A nanobody against 3'-phosphatase, 5'-polynucleotide kinase

The starting design was a nanobody (VHH) modelled with all three of its binding loops, CDR1 to CDR3, against a largely helical face of its target, 3'-phosphatase, 5'-polynucleotide kinase. Every structure here, and every judgment about binding, came from computation rather than measurement.

Target sequence: MSAENSGGLVNYYLVEVKHPQREEQPPYQAECEDIIEALELNFDEANIFKEIWRTARARQGTKKEGNTVLRAAQKIAHYASRILKRAQRNA

Starting design: QLQLVESGGGLVQAGGSMRLSCAASGFGHVLSIGWHRQAPGKQRELVAKIFFEDPLYDDSVKGRFTISRDNTKNTVYLQMNSLKVEDTAVYYCAASGYTDPDSSRYWGQGTQVTVSS

Structure prediction before any mutation:
């Protein structure tokens, strides 16, 4: 069952972790931005992570009109190429 | 210099409305911008934010508060309707963004919102 997009009341940046790896941890809600902050992702990494997150939520039925698989892939490739180029300069 | 400047707070009767504004300057890329609040003796809690381009709300304010962004003025607004006494708090504008290699969260000075019965 997926959350509906209801006039700006959007939940596709939340996901329930139903089966945490640690048995003492009950199911919990994970927020995309919390993980970006905890991992200290830079701008390029954060954009890639957000696109993957949103695309996965869309496959689970939380879609937003105007977002396509192709457009998300193009954004991911763009930011990945920036990361690669920076790594090549420092190698 | 990074700055977040809030305005629009004050006193309002329960059932009333109020609009808060936050002007942001000096950010290169903004990851999220929005509002937290802190009532006396309580921890600061998220109210609403715009994450990239999407508004997100705490359950306690859904349907009553609306967050919006005016990119031409680099300003974020919180329209608060159907105010309740429990909405009384200092409201802080908060933004997460990038200025150098590090990301950081920045806070405004806060604006008092008091809802009287």
């Amino acid at each position: 069952m997926s959350a509906e997009n209801s006039g700006g009341l959007v939940n596709y940046y939340l996901v329930e972790v139903k089966h945490p790896q640690r048995e003492e941890q009950p199911p919990y809600q994970a927020e995309c931005e919390d993980i970006i902050e905890a991992l200290e992702l830079n701008f390029d990494e954060a954009n890639i992570f957000k696109e993957i997150w949103r695309t996965a939520r869309a496959r689970q039925g939380t879609k937003k009109e105007g977002n396509t698989v192709l457009r998300a892939a193009q954004k991911i490739a763009h930011y990945a190429s920036r990361i690669l180029k920076r790594a090549q300069r420092n190698a | 210099q990074l700055q977040l400047v809030e305005s629009g707070g004050g006193l309002v009767q329960a059932g009333g409305s109020m609009r808060l504004s936050c002007a942001a300057s000096g950010f290169g890329h903004v990851l999220s911008i929005g509002w937290h609040r802190q009532a006396p003796g309580k921890q600061r809690e998220l109210v609403a934010k715009i994450f990239f381009e999407d508004p997100l709300y705490d359950d306690s304010v859904k349907g009553r508060f609306t967050i919006s962004r005016d990119n031409t003025k680099n300003t974020v607004y919180l329209q608060m309707n159907s105010l309740k006494v429990e909405d009384t708090a200092v409201y802080y504008c908060a933004a997460s963004g990038y200025t150098d290699p590090d990301s950081s969260r920045y806070w405004g000075q806060g604006t008092q919102v008091t809802v009287s019965s």

Residues are numbered sequentially along each chain, without an antibody numbering scheme. In CDR1, the binder's H29 lay against target F43, while its L31 and S32 met target E33. In CDR2, binder F51 rested among target Y13, C32, E33 and I36, and binder F52 reached target A46, N47 and K50. The binder's D54 and L56 also touched target Y13. In CDR3, binder S96 hydrogen-bonded to target E37, and binder Y98 covered target N42 and F43. Salt bridges joined binder K49 to target E31 and E33, and binder R105 to target E33 and E37.

Each variant was made from the best design so far, called the parent, and compared with it. All mutations were in the binder.

Variant 1. The mutation was F to E at position 52, where the phenylalanine had rested on target A46, N47 and K50. The variant was predicted to bind worse and was set aside. It could not be placed reliably on the target, so its contacts were unknown. Although glutamate might have paired with target K50, the result suggested that an aromatic surface served this patch better than a negative charge.

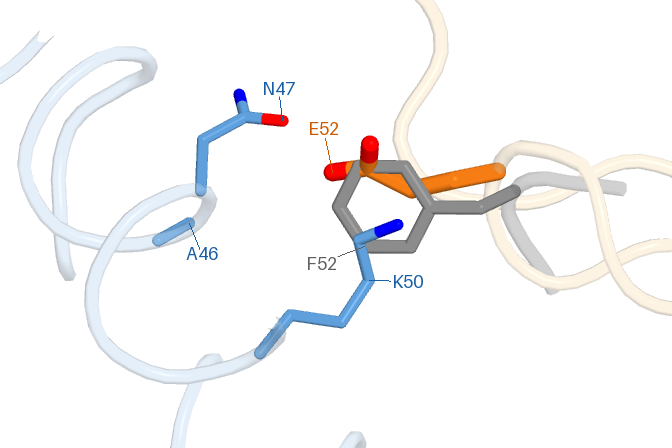
F to E at position 52 near target A46, N47 and K50, with the old side chain in gray, the new one in orange and target residues in blue. Dashes in these pictures mark polar contacts in a single prediction; the text goes by what most predictions agree on, which may be fewer bonds.

Variant 2. S to L at position 96 replaced the CDR3 serine that hydrogen-bonded to target E37. The modelled interaction got much stronger, and this variant became the parent. The leucine lay against target E33, I36 and E37. Elsewhere, binder L31 shifted from target E33 to F43, and binder D102 came up against target E40. Leucine probably covered the isoleucine and the carbon stems of the glutamates, a surface that serine was too small to bury. Even an acidic helix can offer nonpolar packing.

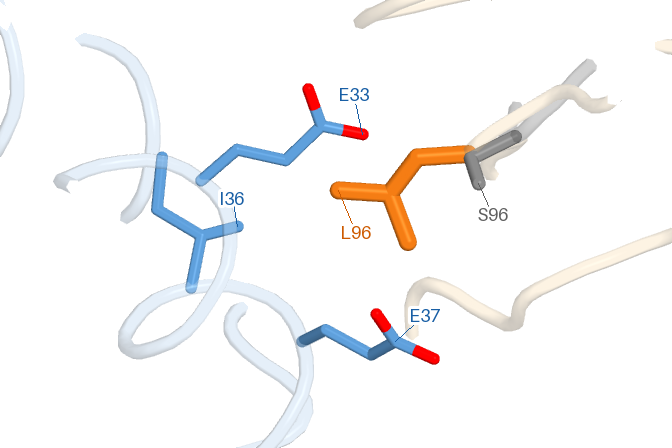
S to L at position 96, beside target E33, I36 and E37.

Variant 3. This variant combined S to A at position 32 with L to I at position 96. The serine had hydrogen-bonded to target E33, and the leucine had touched target E33, I36 and E37. The pair was predicted to be very harmful and was dropped. No dependable model of the complex emerged. Losing the hydroxyl or moving the branch of the side chain nearer the backbone could each have been costly, and their effects could not be separated.

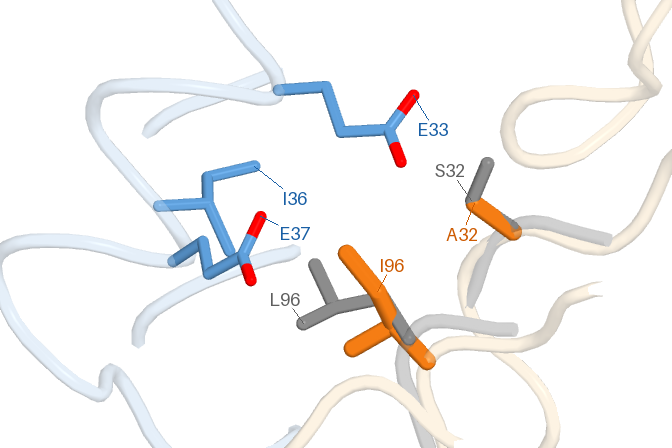
L to I at position 96 and S to A at position 32, with target E33, I36 and E37.

Variant 4. Two prolines were replaced, P to F at position 55 and P to Y at position 101. The first had no lasting contact with the target, and the second only grazed target N42. Together the mutations were predicted to be harmless but no improvement, so the parent stayed. The new phenylalanine brushed target N5 and S6, and the tyrosine settled on target N42 and R86, while binder F51 lost touch with target K50. Extra aromatic surface at these edges apparently brought little net benefit.

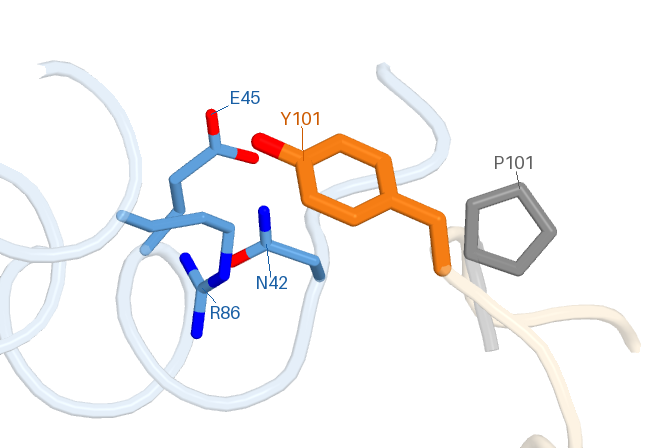
P to Y at position 101, near target N42, E45 and R86.

Variant 5. H to V at position 29 came with Y to V at position 98. Both old rings had leaned on target F43, and the tyrosine also on target N42. Predicted binding was about the same, and the parent was retained. Both valines still reached target F43, which suggested that smaller nonpolar side chains could serve there.

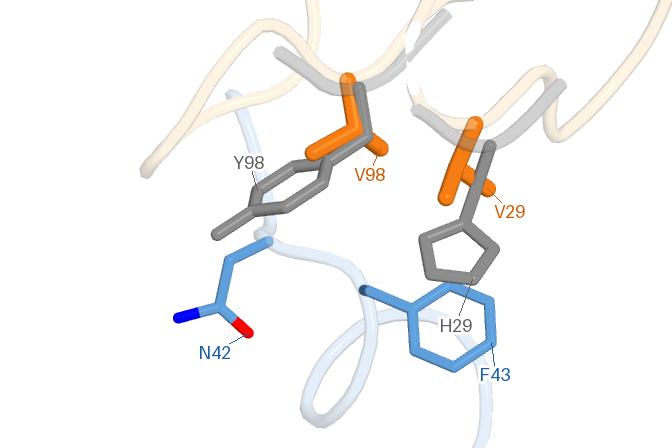
Y to V at position 98 and H to V at position 29, with target N42 and F43.

Variant 6. P to E at position 101 put an acid in place of the proline that skimmed target N42. The modelled interaction held about steady, and the parent was unchanged. The glutamate made similarly faint contact. Binder Y98 gained a hydrogen bond to the backbone of target L41, while binder S103 lost its backbone bond to that residue and binder D54 parted from target K64. These shifts may have offset one another.

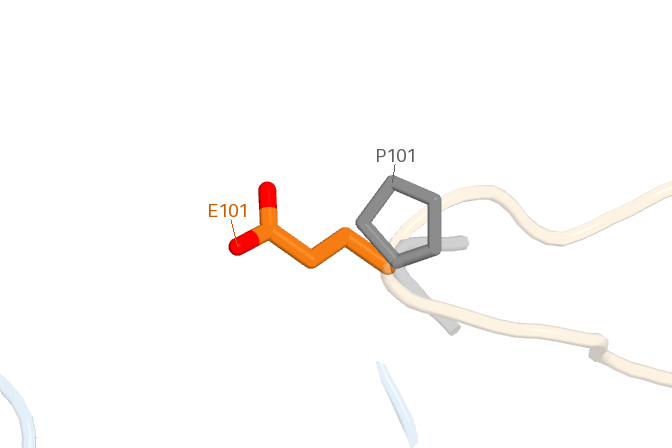
P to E at position 101, with no target residue near enough to be drawn.

Variant 7. The mutations were L to Q at position 96 and S to R at position 103. The leucine had covered target E33, I36 and E37, and the serine had hydrogen-bonded to the backbone of target L41. The combination was predicted to destabilize the complex and was not kept. Glutamine touched only target E37, with a hydrogen bond, and arginine bonded to the backbone of target E40. Reduced nonpolar packing, the lost bonds to target L41, or both could have been responsible.

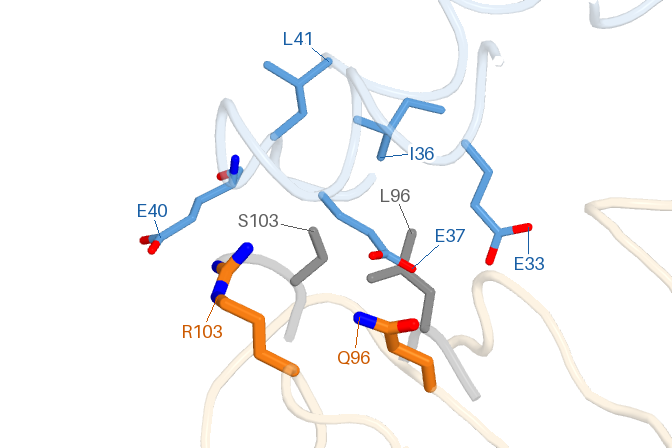
L to Q at position 96 and S to R at position 103, with target E33, I36, E37, E40 and L41.

Variant 8. F to V at position 51 was paired with D to N at position 102. The phenylalanine had nestled among target Y13, C32, E33, I36 and K50, and the aspartate had sat beside the like-charged target E40. This variant was predicted to bind far worse and was discarded. Its placement on the target was uncertain. Valine plausibly left much of the ring's space empty, although neither mutation was tested alone.

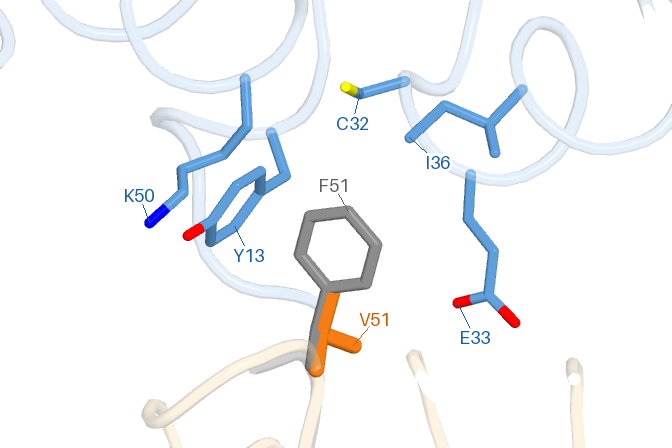
F to V at position 51, among target Y13, C32, E33, I36 and K50.

Variant 9. L to R at position 96 introduced a positive charge where leucine had met target E33, I36 and E37. The modelled interaction got much weaker, so leucine stayed. Arginine formed a salt bridge with target E33 but gave up target I36 and E37, and binder K49 lost its bridge to target E31. With binder K49 and R105 already paired to target E33 in the parent, another charge probably could not repay the lost packing.

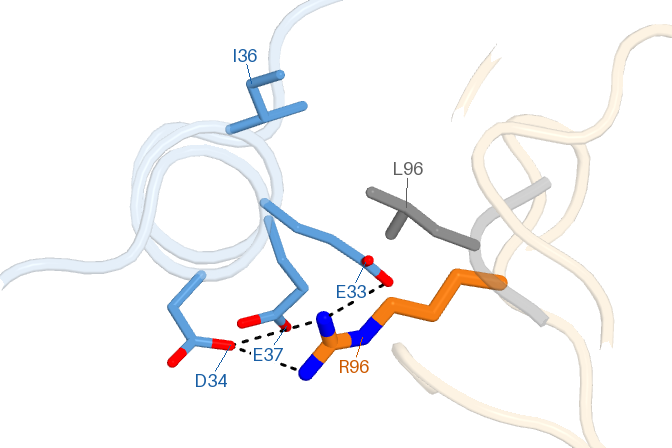
L to R at position 96, next to target E33, D34, I36 and E37.

Variant 10. L to Y at position 96 set an aromatic ring in the leucine's place against target E33, I36 and E37. The swap was predicted to be roughly neutral and was not adopted. Tyrosine packed only against target E37. Binder D102 moved away from target E40, and binder Y98 gained a hydrogen bond to target L41 as binder S103 lost one. The site seemed to accept a large uncharged side chain, perhaps helped by these adjustments in the loop.

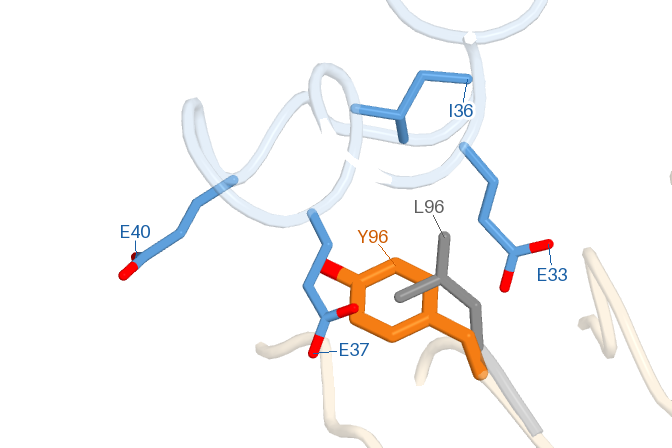
L to Y at position 96, with target E33, I36, E37 and E40.

Variant 11. F to Y at position 51 added a hydroxyl to the ring surrounded by target Y13, C32, E33, I36 and K50. This was predicted to destabilize the complex severely, and phenylalanine was kept. There was no trustworthy arrangement to inspect. A likely explanation was that the pocket had neither room nor a hydrogen-bonding partner for the hydroxyl. Similar residues need not be interchangeable at an enclosed site.

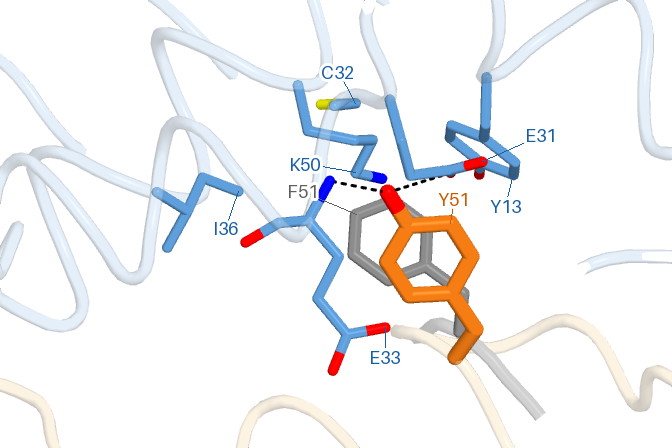
F to Y at position 51, among target Y13, E31, C32, E33, I36 and K50.

Variant 12. L to R at position 56 changed a CDR2 leucine that lay on target Y13. The variant was predicted to bind worse, and the parent stood. Arginine left the tyrosine and made a salt bridge with target E31, while binder F51 lost target K50 and binder S103 lost its backbone bond to target L41. As in variant 9, a new ion pair seemed a poor trade for nonpolar contact.

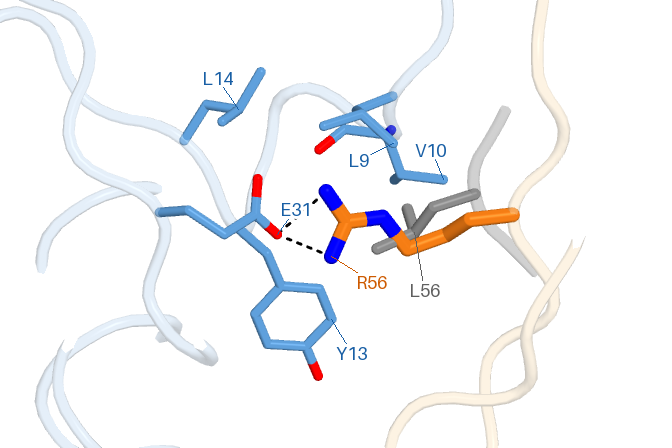
L to R at position 56, near target L9, V10, Y13, L14 and E31.

Variant 13. L to V at position 96 shortened the side chain that spanned target E33, I36 and E37. The mutation was predicted to be strongly harmful and was rejected. Valine reached only target E37, and binder L31 swung from target F43 toward E33 and I36. Tyrosine had also touched only target E37 without penalty, so that contact pattern alone did not explain the result. Valine's short reach or its branching next to the backbone may have mattered.

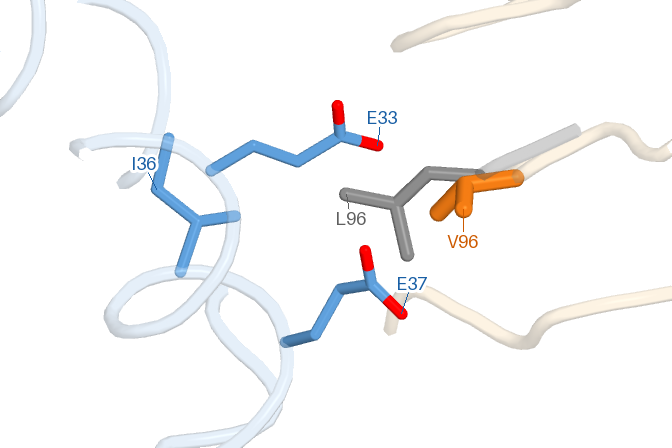
L to V at position 96, beside target E33, I36 and E37.

Variant 14. H to N at position 29 accompanied F to W at position 51. The histidine had touched target F43, and the phenylalanine target Y13, C32, E33, I36 and K50. The modelled interaction became far weaker, and neither mutation was carried forward. Both new residues kept the old partners, and only the packing of binder D54 on target Y13 was lost, so the contacts explained little. Crowding by tryptophan would fit the other results at position 51, but asparagine could have contributed.

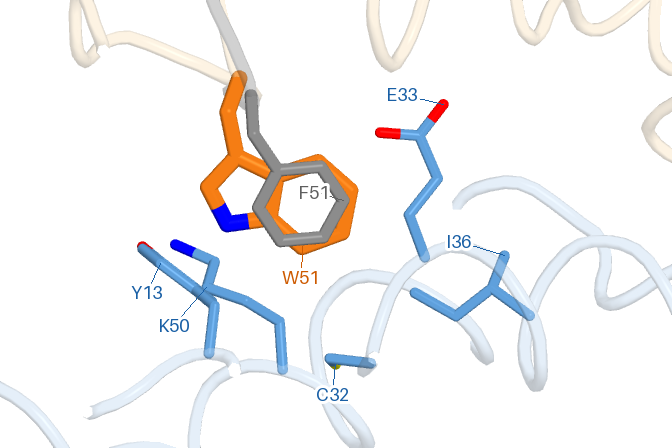
F to W at position 51, with target Y13, C32, E33, I36 and K50.

Variant 15. P to E at position 101 was combined with D to G at position 102. The proline had lightly touched target N42, and the aspartate had pressed against target E40. The pair was predicted to stabilize the complex, giving a new parent. Both new residues only skirted the target, but binder D100 and S103 gained backbone hydrogen bonds with target N42 and E40, respectively. Binder H29 let go of target F43, and binder Y98 of target N42. Since the glutamate alone had been neutral in variant 6, the gain probably required the glycine, which removed a repelling charge and may have let the loop settle.

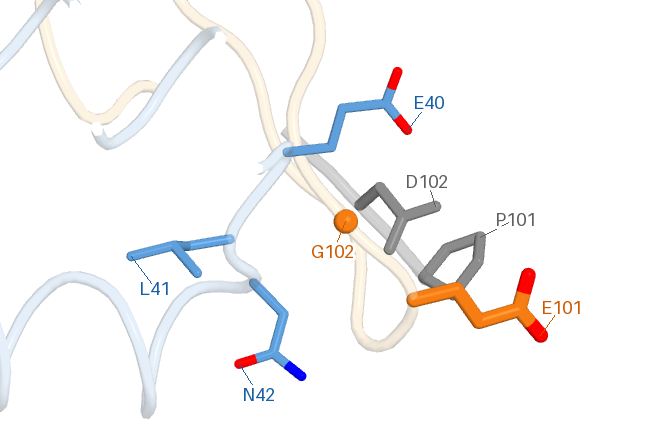
D to G at position 102 and P to E at position 101, near target E40, L41 and N42.

Variant 16. Y to A at position 98 removed a ring that rested on target F43. The mutation was predicted to be helpful and was kept. Alanine still touched target F43, binder H29 returned to that residue, and binder T99 formed a backbone-to-backbone hydrogen bond with it. The smaller side chain probably let the loop lie closer, outweighing a new approach of binder D100 to the like-charged target D44.

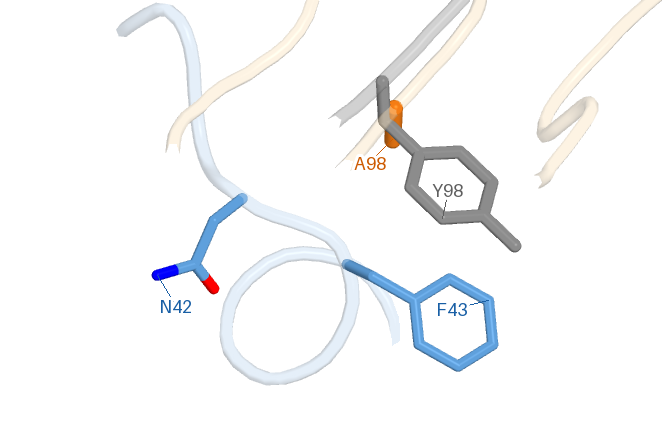
Y to A at position 98, with target N42 and F43.

The best design overall was variant 16, which was predicted to bind far better than the start and had a confidently modelled interface. It carried S to L at position 96, Y to A at position 98, P to E at position 101 and D to G at position 102.

Final design: QLQLVESGGGLVQAGGSMRLSCAASGFGHVLSIGWHRQAPGKQRELVAKIFFEDPLYDDSVKGRFTISRDNTKNTVYLQMNSLKVEDTAVYYCAALGATDEGSSRYWGQGTQVTVSS

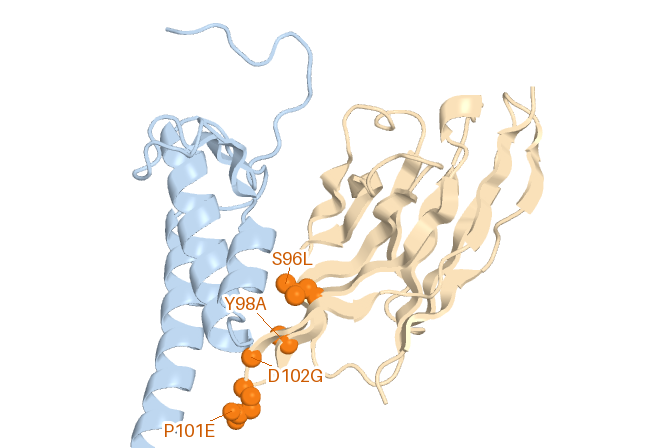
The whole final complex, with the target in pale blue, the binder in pale orange and the side chains that differ from the start as orange spheres.

The predictions favored well-fitted nonpolar side chains against this acidic target. Binder position 51 did best with phenylalanine between target Y13 and I36, and every variant that replaced it fared far worse. Position 96 favored leucine across target E33, I36 and E37 and tolerated tyrosine, whereas serine, valine and arginine did poorly. Binder F52 and L56 were each preferred to the charged replacement tried. Around this core, binder S32, K49, D54 and R105 supplied hydrogen bonds and salt bridges, though none was tested alone.

Along target E40 to F43, the predictions favored a CDR3 that bonded through its backbone, with alanine at position 98 and glycine at position 102, while position 101 was permissive. They argued against resizing or hydroxylating the ring at position 51, against trading nonpolar packing for an arginine salt bridge, and probably against leaving an acid pressed on target E40.